# Tuning a nanobody against a bacterial cupin domain

The target was a Cupin 2 conserved barrel domain-containing protein from Gammaproteobacteria, possibly a single domain of it. The binding site lay mostly on its strands, where aliphatic and aromatic side chains sat among polar and charged ones. All structures and outcomes here came from computational modelling, so treat them as plausible predictions that no experiment has checked.

Target sequence: MRRLLILSLFASLALAADLPDPLDAGWNGNAVCEKLHEDARQRVLRCVFPPGGGHVRHFHAAHFGYILEGGRMQITDARGTRVQSLTSGASWTSDGVAWHEVLNVGETTSSYLIVEPK

Starting nanobody (VHH, 126 residues): QVQLVESGGGLVQAGGSLRLSCAASGNISSLNLMGWYRQTPGSQRELVATIFRSGGNYAGNTNYVDSVKGRFTISGDNAKNTVYLQMSSLKPEDTAVYYCNLVQLQGSFGPADSYWGQGTQVTVSS

Modelled complex:
Amino acid sequence: MRRLLILSLFASLALAADLPDPLDAGWNGNAVCEKLHEDARQRVLRCVFPPGGGHVRHFHAAHFGYILEGGRMQITDARGTRVQSLTSGASWTSDGVAWHEVLNVGETTSSYLIVEPK
Amino acid sequence: QVQLVESGGGLVQAGGSLRLSCAASGNISSLNLMGWYRQTPGSQRELVATIFRSGGNYAGNTNYVDSVKGRFTISGDNAKNTVYLQMSSLKPEDTAVYYCNLVQLQGSFGPADSYWGQGTQVTVSS
Repeated sequence: MRRLLILSLFASLALAADLPDPLDAGWNGNAVCEKLHEDARQRVLRCVFPPGGGHVRHFHAAHFGYILEGGRMQITDARGTRVQSLTSGASWTSDGVAWHEVLNVGETTSSYLIVEPK
Repeated sequence: QVQLVESGGGLVQAGGSLRLSCAASGNISSLNLMGWYRQTPGSQRELVATIFRSGGNYAGNTNYVDSVKGRFTISGDNAKNTVYLQMSSLKPEDTAVYYCNLVQLQGSFGPADSYWGQGTQVTVSS
């Protein structure tokens, strides 16, 4: 429910000018990601998605990702909506994400680390 | 250049306990994730538990798959570069090969910075 996520959370006002980063973006008023570490070189987040849990519209800076608990994640961005299967122990690199929304459409908790170089 | 050695597996009756150990050696960054994964024949490897290390601090930064919460505990010993998996209330469904994993989070990124042990068998009989 893309409009609901934007309208029901503090990020609704930020959509016009600035989107929250993954740490500031939440789901139903609750944090999705927690900061495990930050220094001059990098920030490390852990993001956790119970079944049916999501992450309201947000952006990502360039990052490395590492999947802790795999599953089926629905991703919505400028190209539309799709479901990706996440495999525990797999990883990815991204140059950044202008915006997306995600939703755990699986039956189990999914989680991953996001490592943002500075 | 990182080696992981698991130990502590074996045969145990349902309801029993085991403690797995994973000793890490080599050039280990101070920012890393260590953990346990398990695999049965014909299935994908699944996460069991992880522990995050930042400057030698393990406190408060663990993650568990839902099926083991309340039964398994991951912990670390900084002086020995060793993590442990204390498994309690074991069930036949916990039967698997348990693999230790270390992911270096500083100085390098991508799959080349992930290291795996050879695995230790855990068998839970009913």

Numbering runs sequentially along each chain and follows no antibody scheme. At the start, the binder's Leu31 and Phe52 lay against the target patch around His37, while its Leu33, Tyr37, Asn101 and Val103 gathered around target Tyr66. Its framework residue Leu47 rested on target Leu68 and Glu69.

A script chose the changes, all in the binder. Each design was built from and compared with the incumbent, meaning the best design up to that point.

## 1. p.Leu33Tyr and p.Asn101Tyr

The combination of p.Leu33Tyr and p.Asn101Tyr was predicted to be strongly deleterious. Leu33 in CDR1 had packed against target Tyr66 and Leu113, and Asn101 in CDR3 had hydrogen-bonded to that same tyrosine. The variant could not be placed reliably on the target. Two added rings may have crowded one spot, though either alone could have been responsible.

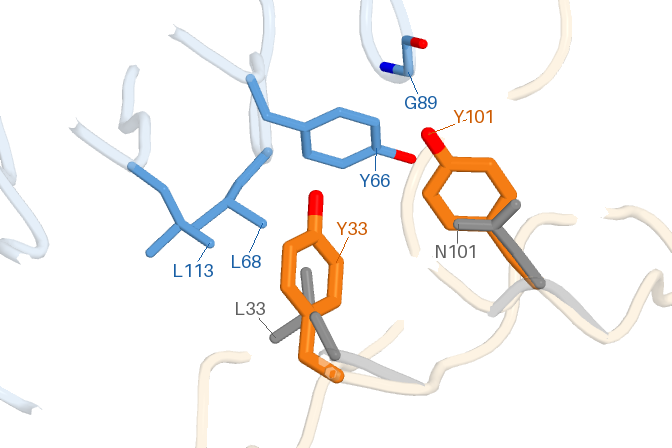
Close-up of p.Leu33Tyr and p.Asn101Tyr laid onto the incumbent's pose near target Tyr66 and Leu113, with old side chains gray, new ones orange and target residues blue. In every panel, a dashed line is a polar contact in that particular model; the text goes by what most predictions agree on, which may be fewer bonds.

## 2. p.Leu33Thr and p.Ser54Gly

With p.Leu33Thr and p.Ser54Gly, the design underperformed badly in silico, and no dependable complex emerged. Threonine is shorter and more polar than leucine, so it may have fallen short of target Tyr66 and Leu113. Glycine also removed the CDR2 hydroxyl of Ser54, a residue that had hydrogen-bonded to target His37.

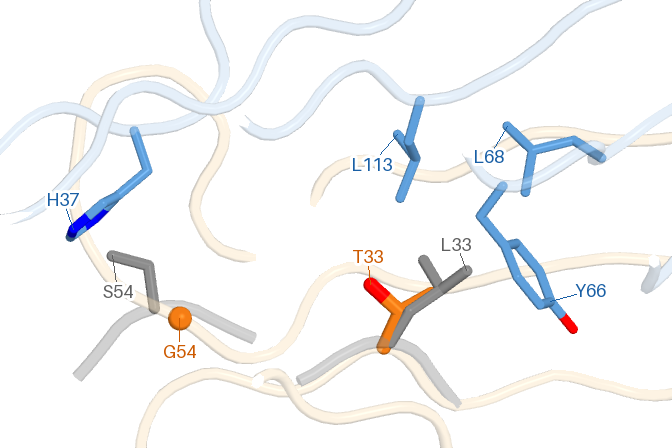
Changes p.Leu33Thr and p.Ser54Gly on the incumbent's pose, with target His37, Tyr66 and Leu113.

## 3. p.Val103Thr and p.Gly110Ile

Two CDR3 changes, p.Val103Thr and p.Gly110Ile, were together predicted to be highly deleterious. The binding mode became uncertain. Val103 had leaned on target Tyr66, and threonine kept its shape while putting a hydroxyl into a nonpolar contact. Gly110 had no stable partner, but a branched residue there could have restricted the loop.

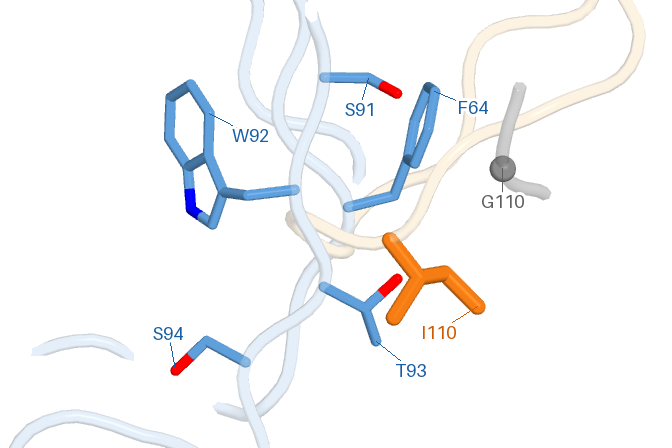
Change p.Gly110Ile on the incumbent's pose, near target Phe64 and Trp92.

## 4. p.Leu31Phe and p.Leu105Met

This design carried p.Leu31Phe and p.Leu105Met and underperformed by a wide margin in silico. Leu31 in CDR1 had sat against target His37 and Gln42, while Leu105 in CDR3 only grazed target Gln42, Phe64, Leu113 and Val115. Both replacements were hydrophobic, yet the model found no convincing pose, suggesting that shape mattered too.

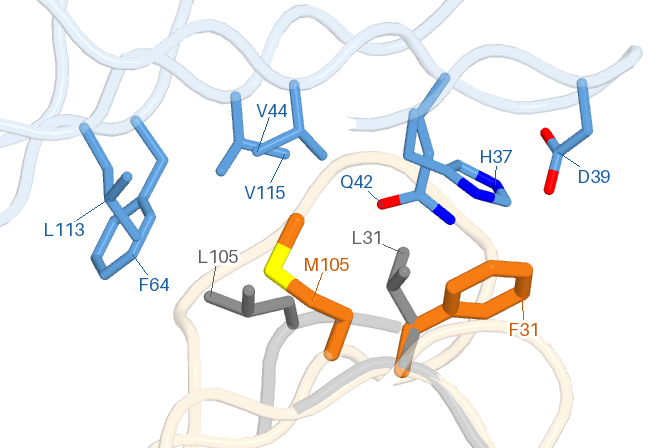
Changes p.Leu31Phe and p.Leu105Met on the incumbent's pose, with target His37, Gln42, Phe64 and Val115.

## 5. p.Leu105Thr and p.Ser114Ala

Pairing p.Leu105Thr with p.Ser114Ala was predicted to be severely deleterious, leaving no trustworthy pose. Leu105 had made only light contacts and Ser114, also in CDR3, no persistent ones, so the contacts did not explain a loss this large. Threonine may have been a poor match for the mostly nonpolar surroundings.

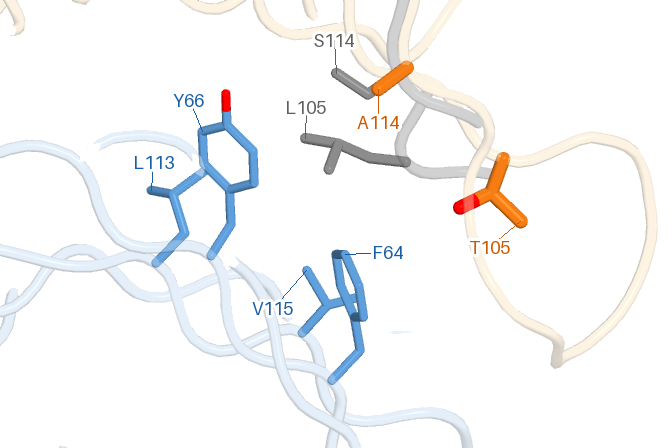
Changes p.Leu105Thr and p.Ser114Ala on the incumbent's pose, with target Phe64, Tyr66, Leu113 and Val115.

## 6. p.Thr50Ile and p.Phe52Arg

In CDR2, p.Thr50Ile and p.Phe52Arg gave a design that underperformed heavily in silico. Thr50 had just brushed target Leu68, whereas Phe52 had covered target Leu36, His37 and Val44. The variant's placement was unresolved. Arginine was the likelier cause, since burying a charge against leucine and valine is costly, but it was not tested alone.

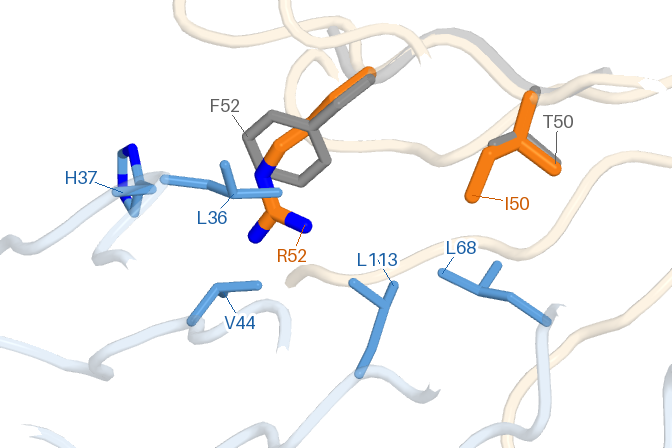
Changes p.Thr50Ile and p.Phe52Arg on the incumbent's pose, with target Leu36, His37, Val44 and Leu68.

## 7. p.Phe109Tyr and p.Pro111Thr

The CDR3 pair p.Phe109Tyr and p.Pro111Thr was predicted to be neutral, and the starting design remained the incumbent. Phe109 had packed on target Phe64 and Val115, but Tyr109 kept no consistent contact, and position 111 had none before or after. Binder Asp66 also no longer sat near the like-charged target Glu69. Either that relief offset the lost packing or Phe109 had contributed little.

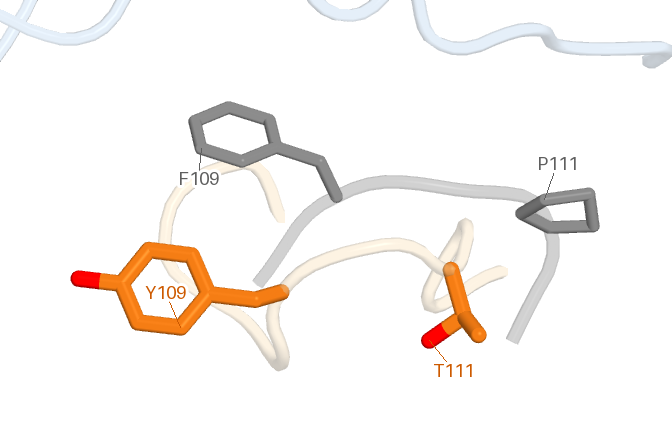
Changes p.Phe109Tyr and p.Pro111Thr, with the old binder laid onto the new pose and no target residue close enough to draw.

## 8. p.Leu33Met and p.Val103Leu

Carrying p.Leu33Met and p.Val103Leu, this design outperformed the start in silico and became the incumbent. Met33 kept the contact with target Leu113 but let go of target Tyr66. Leu103, one carbon larger than valine, reached target Phe64 as well as Tyr66, and binder Leu105 settled onto target Val44.

Two hydrogen bonds disappeared, from binder Tyr37 to target Tyr66 and from the backbone contact between binder Thr62 and target Arg46. The close approach of binder Asp66 to target Glu69 went too. Better nonpolar fit and less repulsion plausibly outweighed the lost bonds, though neither change could be credited separately.

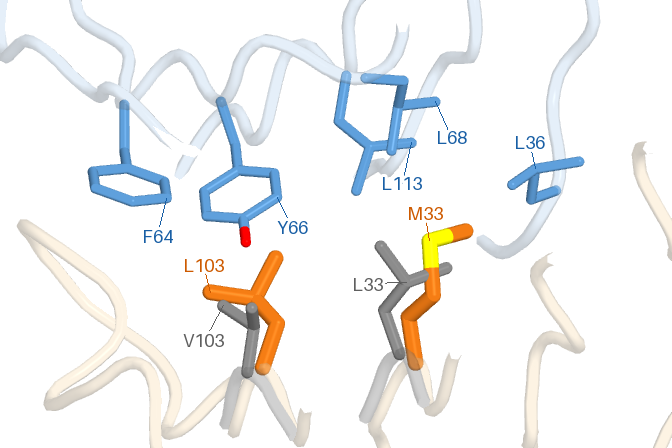
Changes p.Leu33Met and p.Val103Leu, with target Phe64, Tyr66 and Leu113.

## 9. p.Phe52Ala and p.Pro111Tyr

Together, p.Phe52Ala and p.Pro111Tyr were predicted to be strongly deleterious. Ala52 lost all of phenylalanine's packing on target Leu36, His37 and Val44, and Tyr111 lost proline's faint touch on target Phe64. Hydrogen bonds from binder Ser54 to target His37 and binder Asn63 to target Glu69 also vanished, as did Leu105's contact with target Val44.

Binder Tyr37 regained its bond to target Tyr66 and binder Trp116 met target Gly89, but these did not compensate. Uncovering the hydrophobic patch under position 52 probably loosened that side of the interface.

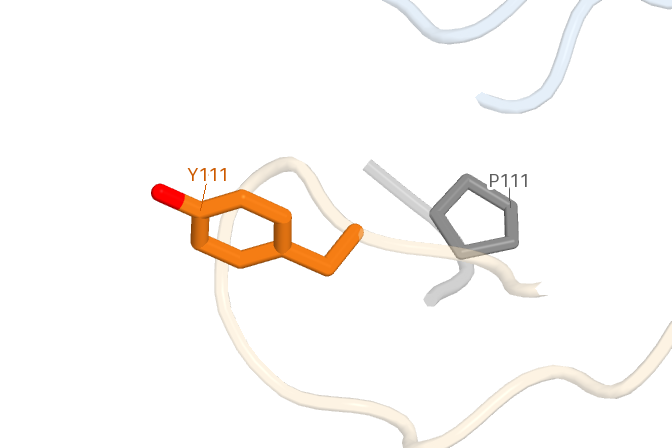
Change p.Pro111Tyr, with the old binder laid onto the new pose and no target residue within drawing range.

## 10. p.Leu31Asp and p.Leu103Pro

The design with p.Leu31Asp and p.Leu103Pro underperformed drastically in silico and had no well-defined pose. Aspartate replaced leucine's packing on target His37 and Gln42 with a negative charge near target Asp39. Proline removed the side chain that had spanned target Phe64 and Tyr66, and may have distorted the CDR3 backbone.

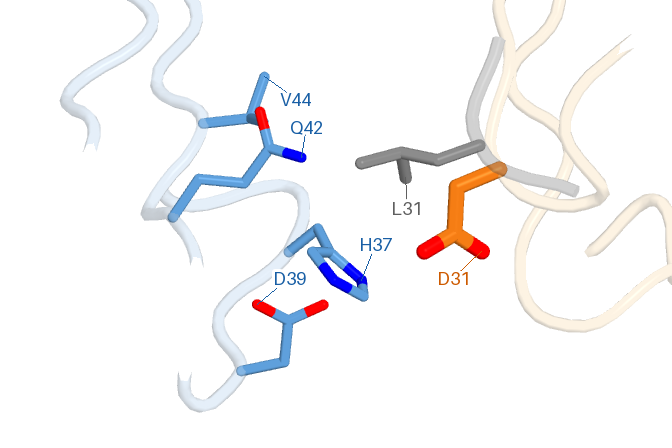
Change p.Leu31Asp on the incumbent's pose, with target His37, Asp39 and Gln42.

## 11. p.Phe52Met and p.Gln106Gly

Introducing p.Phe52Met and p.Gln106Gly was predicted to be beneficial, and both changes were carried forward. Met52 covered the same target residues as phenylalanine, namely Leu36, His37 and Val44, with a more flexible side chain. In CDR3, Gln106 had only skimmed target Gln42, whereas Gly106 formed a backbone hydrogen bond to it. Losing the side chain may have let the loop approach more closely.

Elsewhere, binder Trp116 gained packing on target Gly89, and binder Asn63 lost its bond to target Glu69.

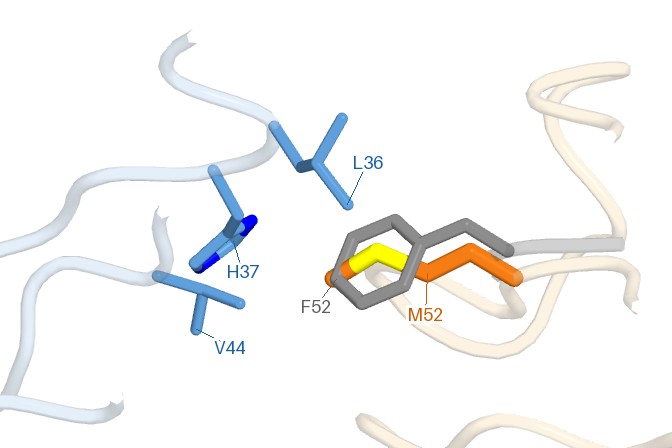
Change p.Phe52Met, with target Leu36, His37 and Val44.

## 12. p.Leu31Tyr and p.Leu103Met

For p.Leu31Tyr with p.Leu103Met, the prediction was sharply deleterious, and the model could not settle on a complex. As in design 4, a ring at position 31 may have fitted poorly against target His37 and Gln42. Methionine also lacked the branched shape that Leu103 had presented to target Phe64 and Tyr66.

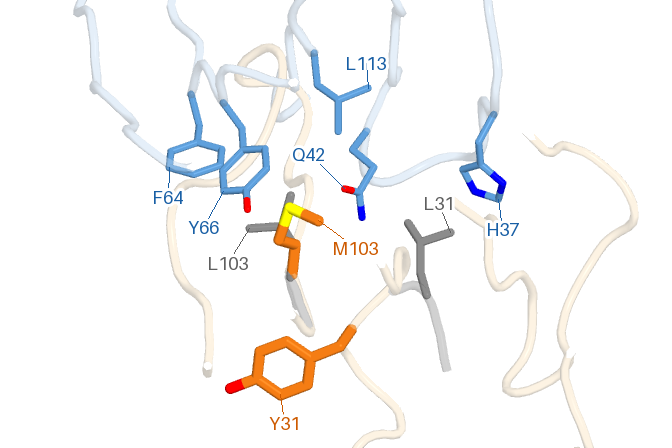
Changes p.Leu31Tyr and p.Leu103Met on the incumbent's pose, with target His37, Gln42, Phe64 and Tyr66.

## 13. p.Met52Ile and p.Leu103Phe

Combining p.Met52Ile and p.Leu103Phe made the design underperform greatly in silico. Ile52 kept target Leu36 and picked up Leu113, but lost His37 and Val44. Phe103 still packed on target Phe64 and Tyr66, and binder Met33 gained a contact with that tyrosine. These contacts hardly accounted for the size of the drop, though isoleucine's shorter reach or a strained fit of the ring may have contributed.

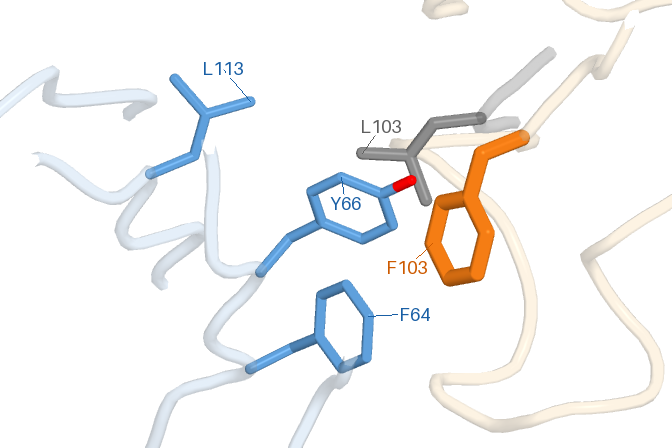
Change p.Leu103Phe, with target Phe64, Tyr66 and Leu113.

## 14. p.Met52Ile and p.Ser114Tyr

Here p.Met52Ile came with p.Ser114Tyr, and the pair was predicted to be deleterious. Ile52 touched only target Leu113, abandoning the patch methionine had covered. Tyr114 exchanged serine's slight contact with target Tyr66 for a hydrogen bond to target Ser91.

Binder Met33 reached target Tyr66 and the backbone bond between binder Thr62 and target Arg46 returned, but binder Trp116 left target Gly89 and binder Asp66 again neared target Glu69. Both Ile52 designs lost target His37 and Val44 at that position, hinting that early branching suited it poorly.

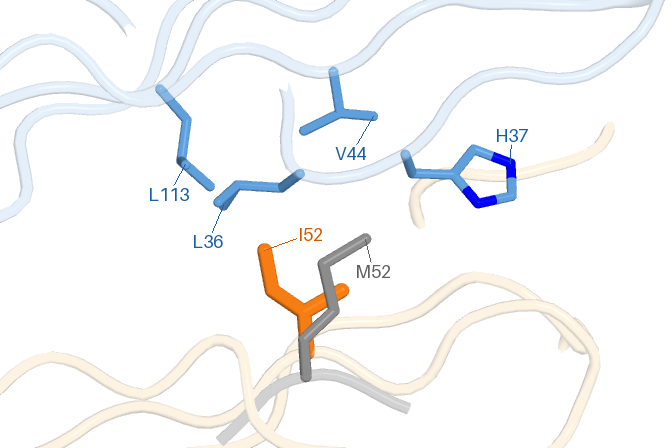
Change p.Met52Ile, with target Leu36, His37, Val44 and Leu113.

## 15. p.Leu103Asn and p.Ser114Tyr

With p.Leu103Asn alongside p.Ser114Tyr, the design underperformed severely in silico and yielded no credible pose. Tyr114 had been compatible with a defined complex in design 14, so suspicion fell mainly on Asn103. Asparagine is close to leucine in size, but its polar amide was probably a poor partner for the rings of target Phe64 and Tyr66.

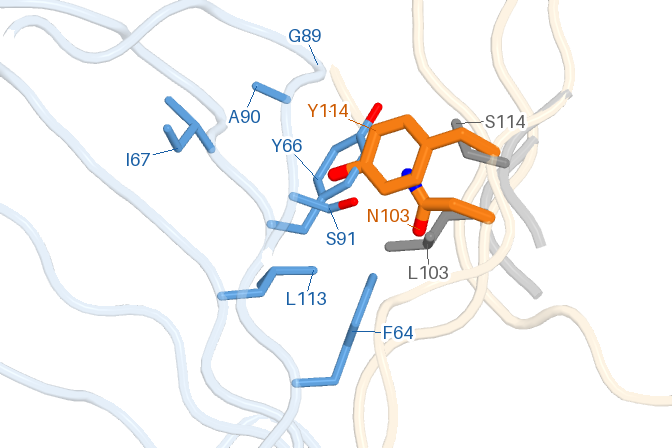
Changes p.Leu103Asn and p.Ser114Tyr on the incumbent's pose, with target Phe64, Tyr66 and Ser91.

## 16. p.Leu31Asn and p.Met52Phe

The change p.Leu31Asn, together with the reversion p.Met52Phe, was predicted to be deleterious. Asn31 hydrogen-bonded to target His37 and Asp39 and still packed on the histidine, but lost leucine's contact with target Gln42. Phe52 touched the same residues as methionine. The new bonds may not have repaid the cost of stripping water from polar groups, or methionine may simply have fitted better.

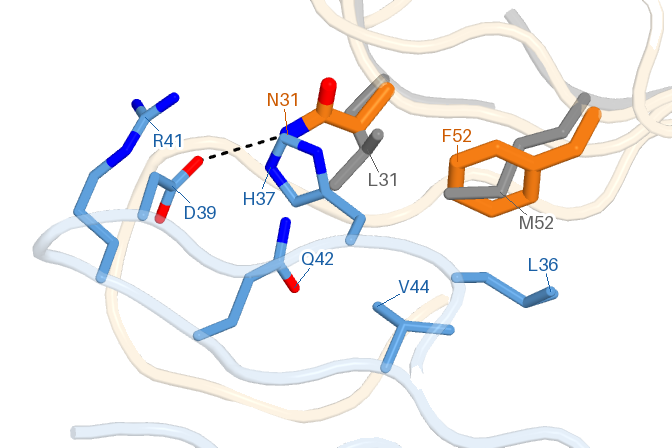
Changes p.Leu31Asn and p.Met52Phe, with target Leu36, His37, Asp39, Gln42 and Val44.

## 17. p.Leu105Ile and p.Ala112Ser

The CDR3 changes p.Leu105Ile and p.Ala112Ser gave a design that outperformed the incumbent in silico and replaced it. In the incumbent, Leu105 had only lightly met target Gln42 and Val115, but Ile105 packed against both and against target Val44. Ser112 rested on target Phe64, where alanine had made no lasting contact, and binder Ser114 now packed on target Tyr66. The pair appeared to seat the loop more snugly.

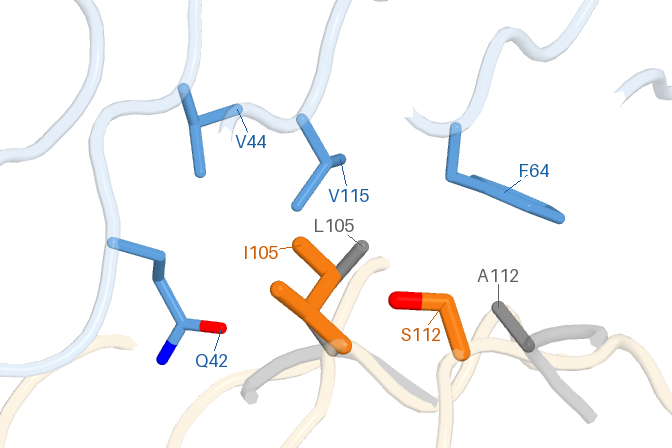
Changes p.Leu105Ile and p.Ala112Ser, with target Gln42, Val44, Phe64 and Val115.

## The resulting nanobody

Design 17 was the best overall, carrying p.Leu33Met, p.Phe52Met, p.Val103Leu, p.Leu105Ile, p.Gln106Gly and p.Ala112Ser. It far outperformed the start in silico, with a confidently modelled interface.

Final sequence: QVQLVESGGGLVQAGGSLRLSCAASGNISSLNMMGWYRQTPGSQRELVATIMRSGGNYAGNTNYVDSVKGRFTISGDNAKNTVYLQMSSLKPEDTAVYYCNLLQIGGSFGPSDSYWGQGTQVTVSS

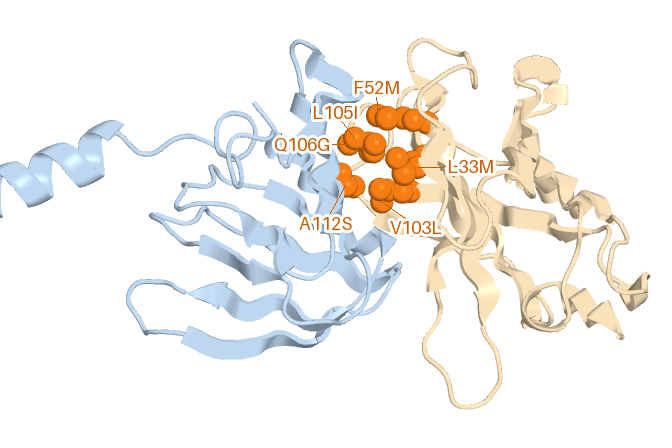
The whole final complex, with the target pale blue, the binder pale orange and side chains that differ from the start as orange spheres.

## What this target wants from a binder

The predictions favored medium-sized, nonpolar side chains of particular shapes. These were binder Leu31 against target His37 and Gln42, Met33 on target Leu113, Met52 over target Leu36 and Val44, Leu103 across target Phe64 and Tyr66, and Ile105 against target Gln42, Val44 and Val115.

Small or polar binder residues completed the modelled fit. Ser54 hydrogen-bonded to target His37, Asn101 to target Tyr66 and the Gly106 backbone to target Gln42, while Ser112 and Ser114 lay against the two aromatic rings. The framework helped as well, notably binder Leu47 on target Leu68 and Glu69.

The predictions disfavored designs with rings at binder positions 31, 33, 101 or 103, polar or charged replacements at the five nonpolar positions, and alanine or isoleucine at 52. Even methionine at 103 or 105 appeared only in poorly performing designs. Since changes always came in pairs, these preferences remained inferences, but they consistently pointed toward close, shape-matched packing over added bulk or extra side-chain hydrogen bonds.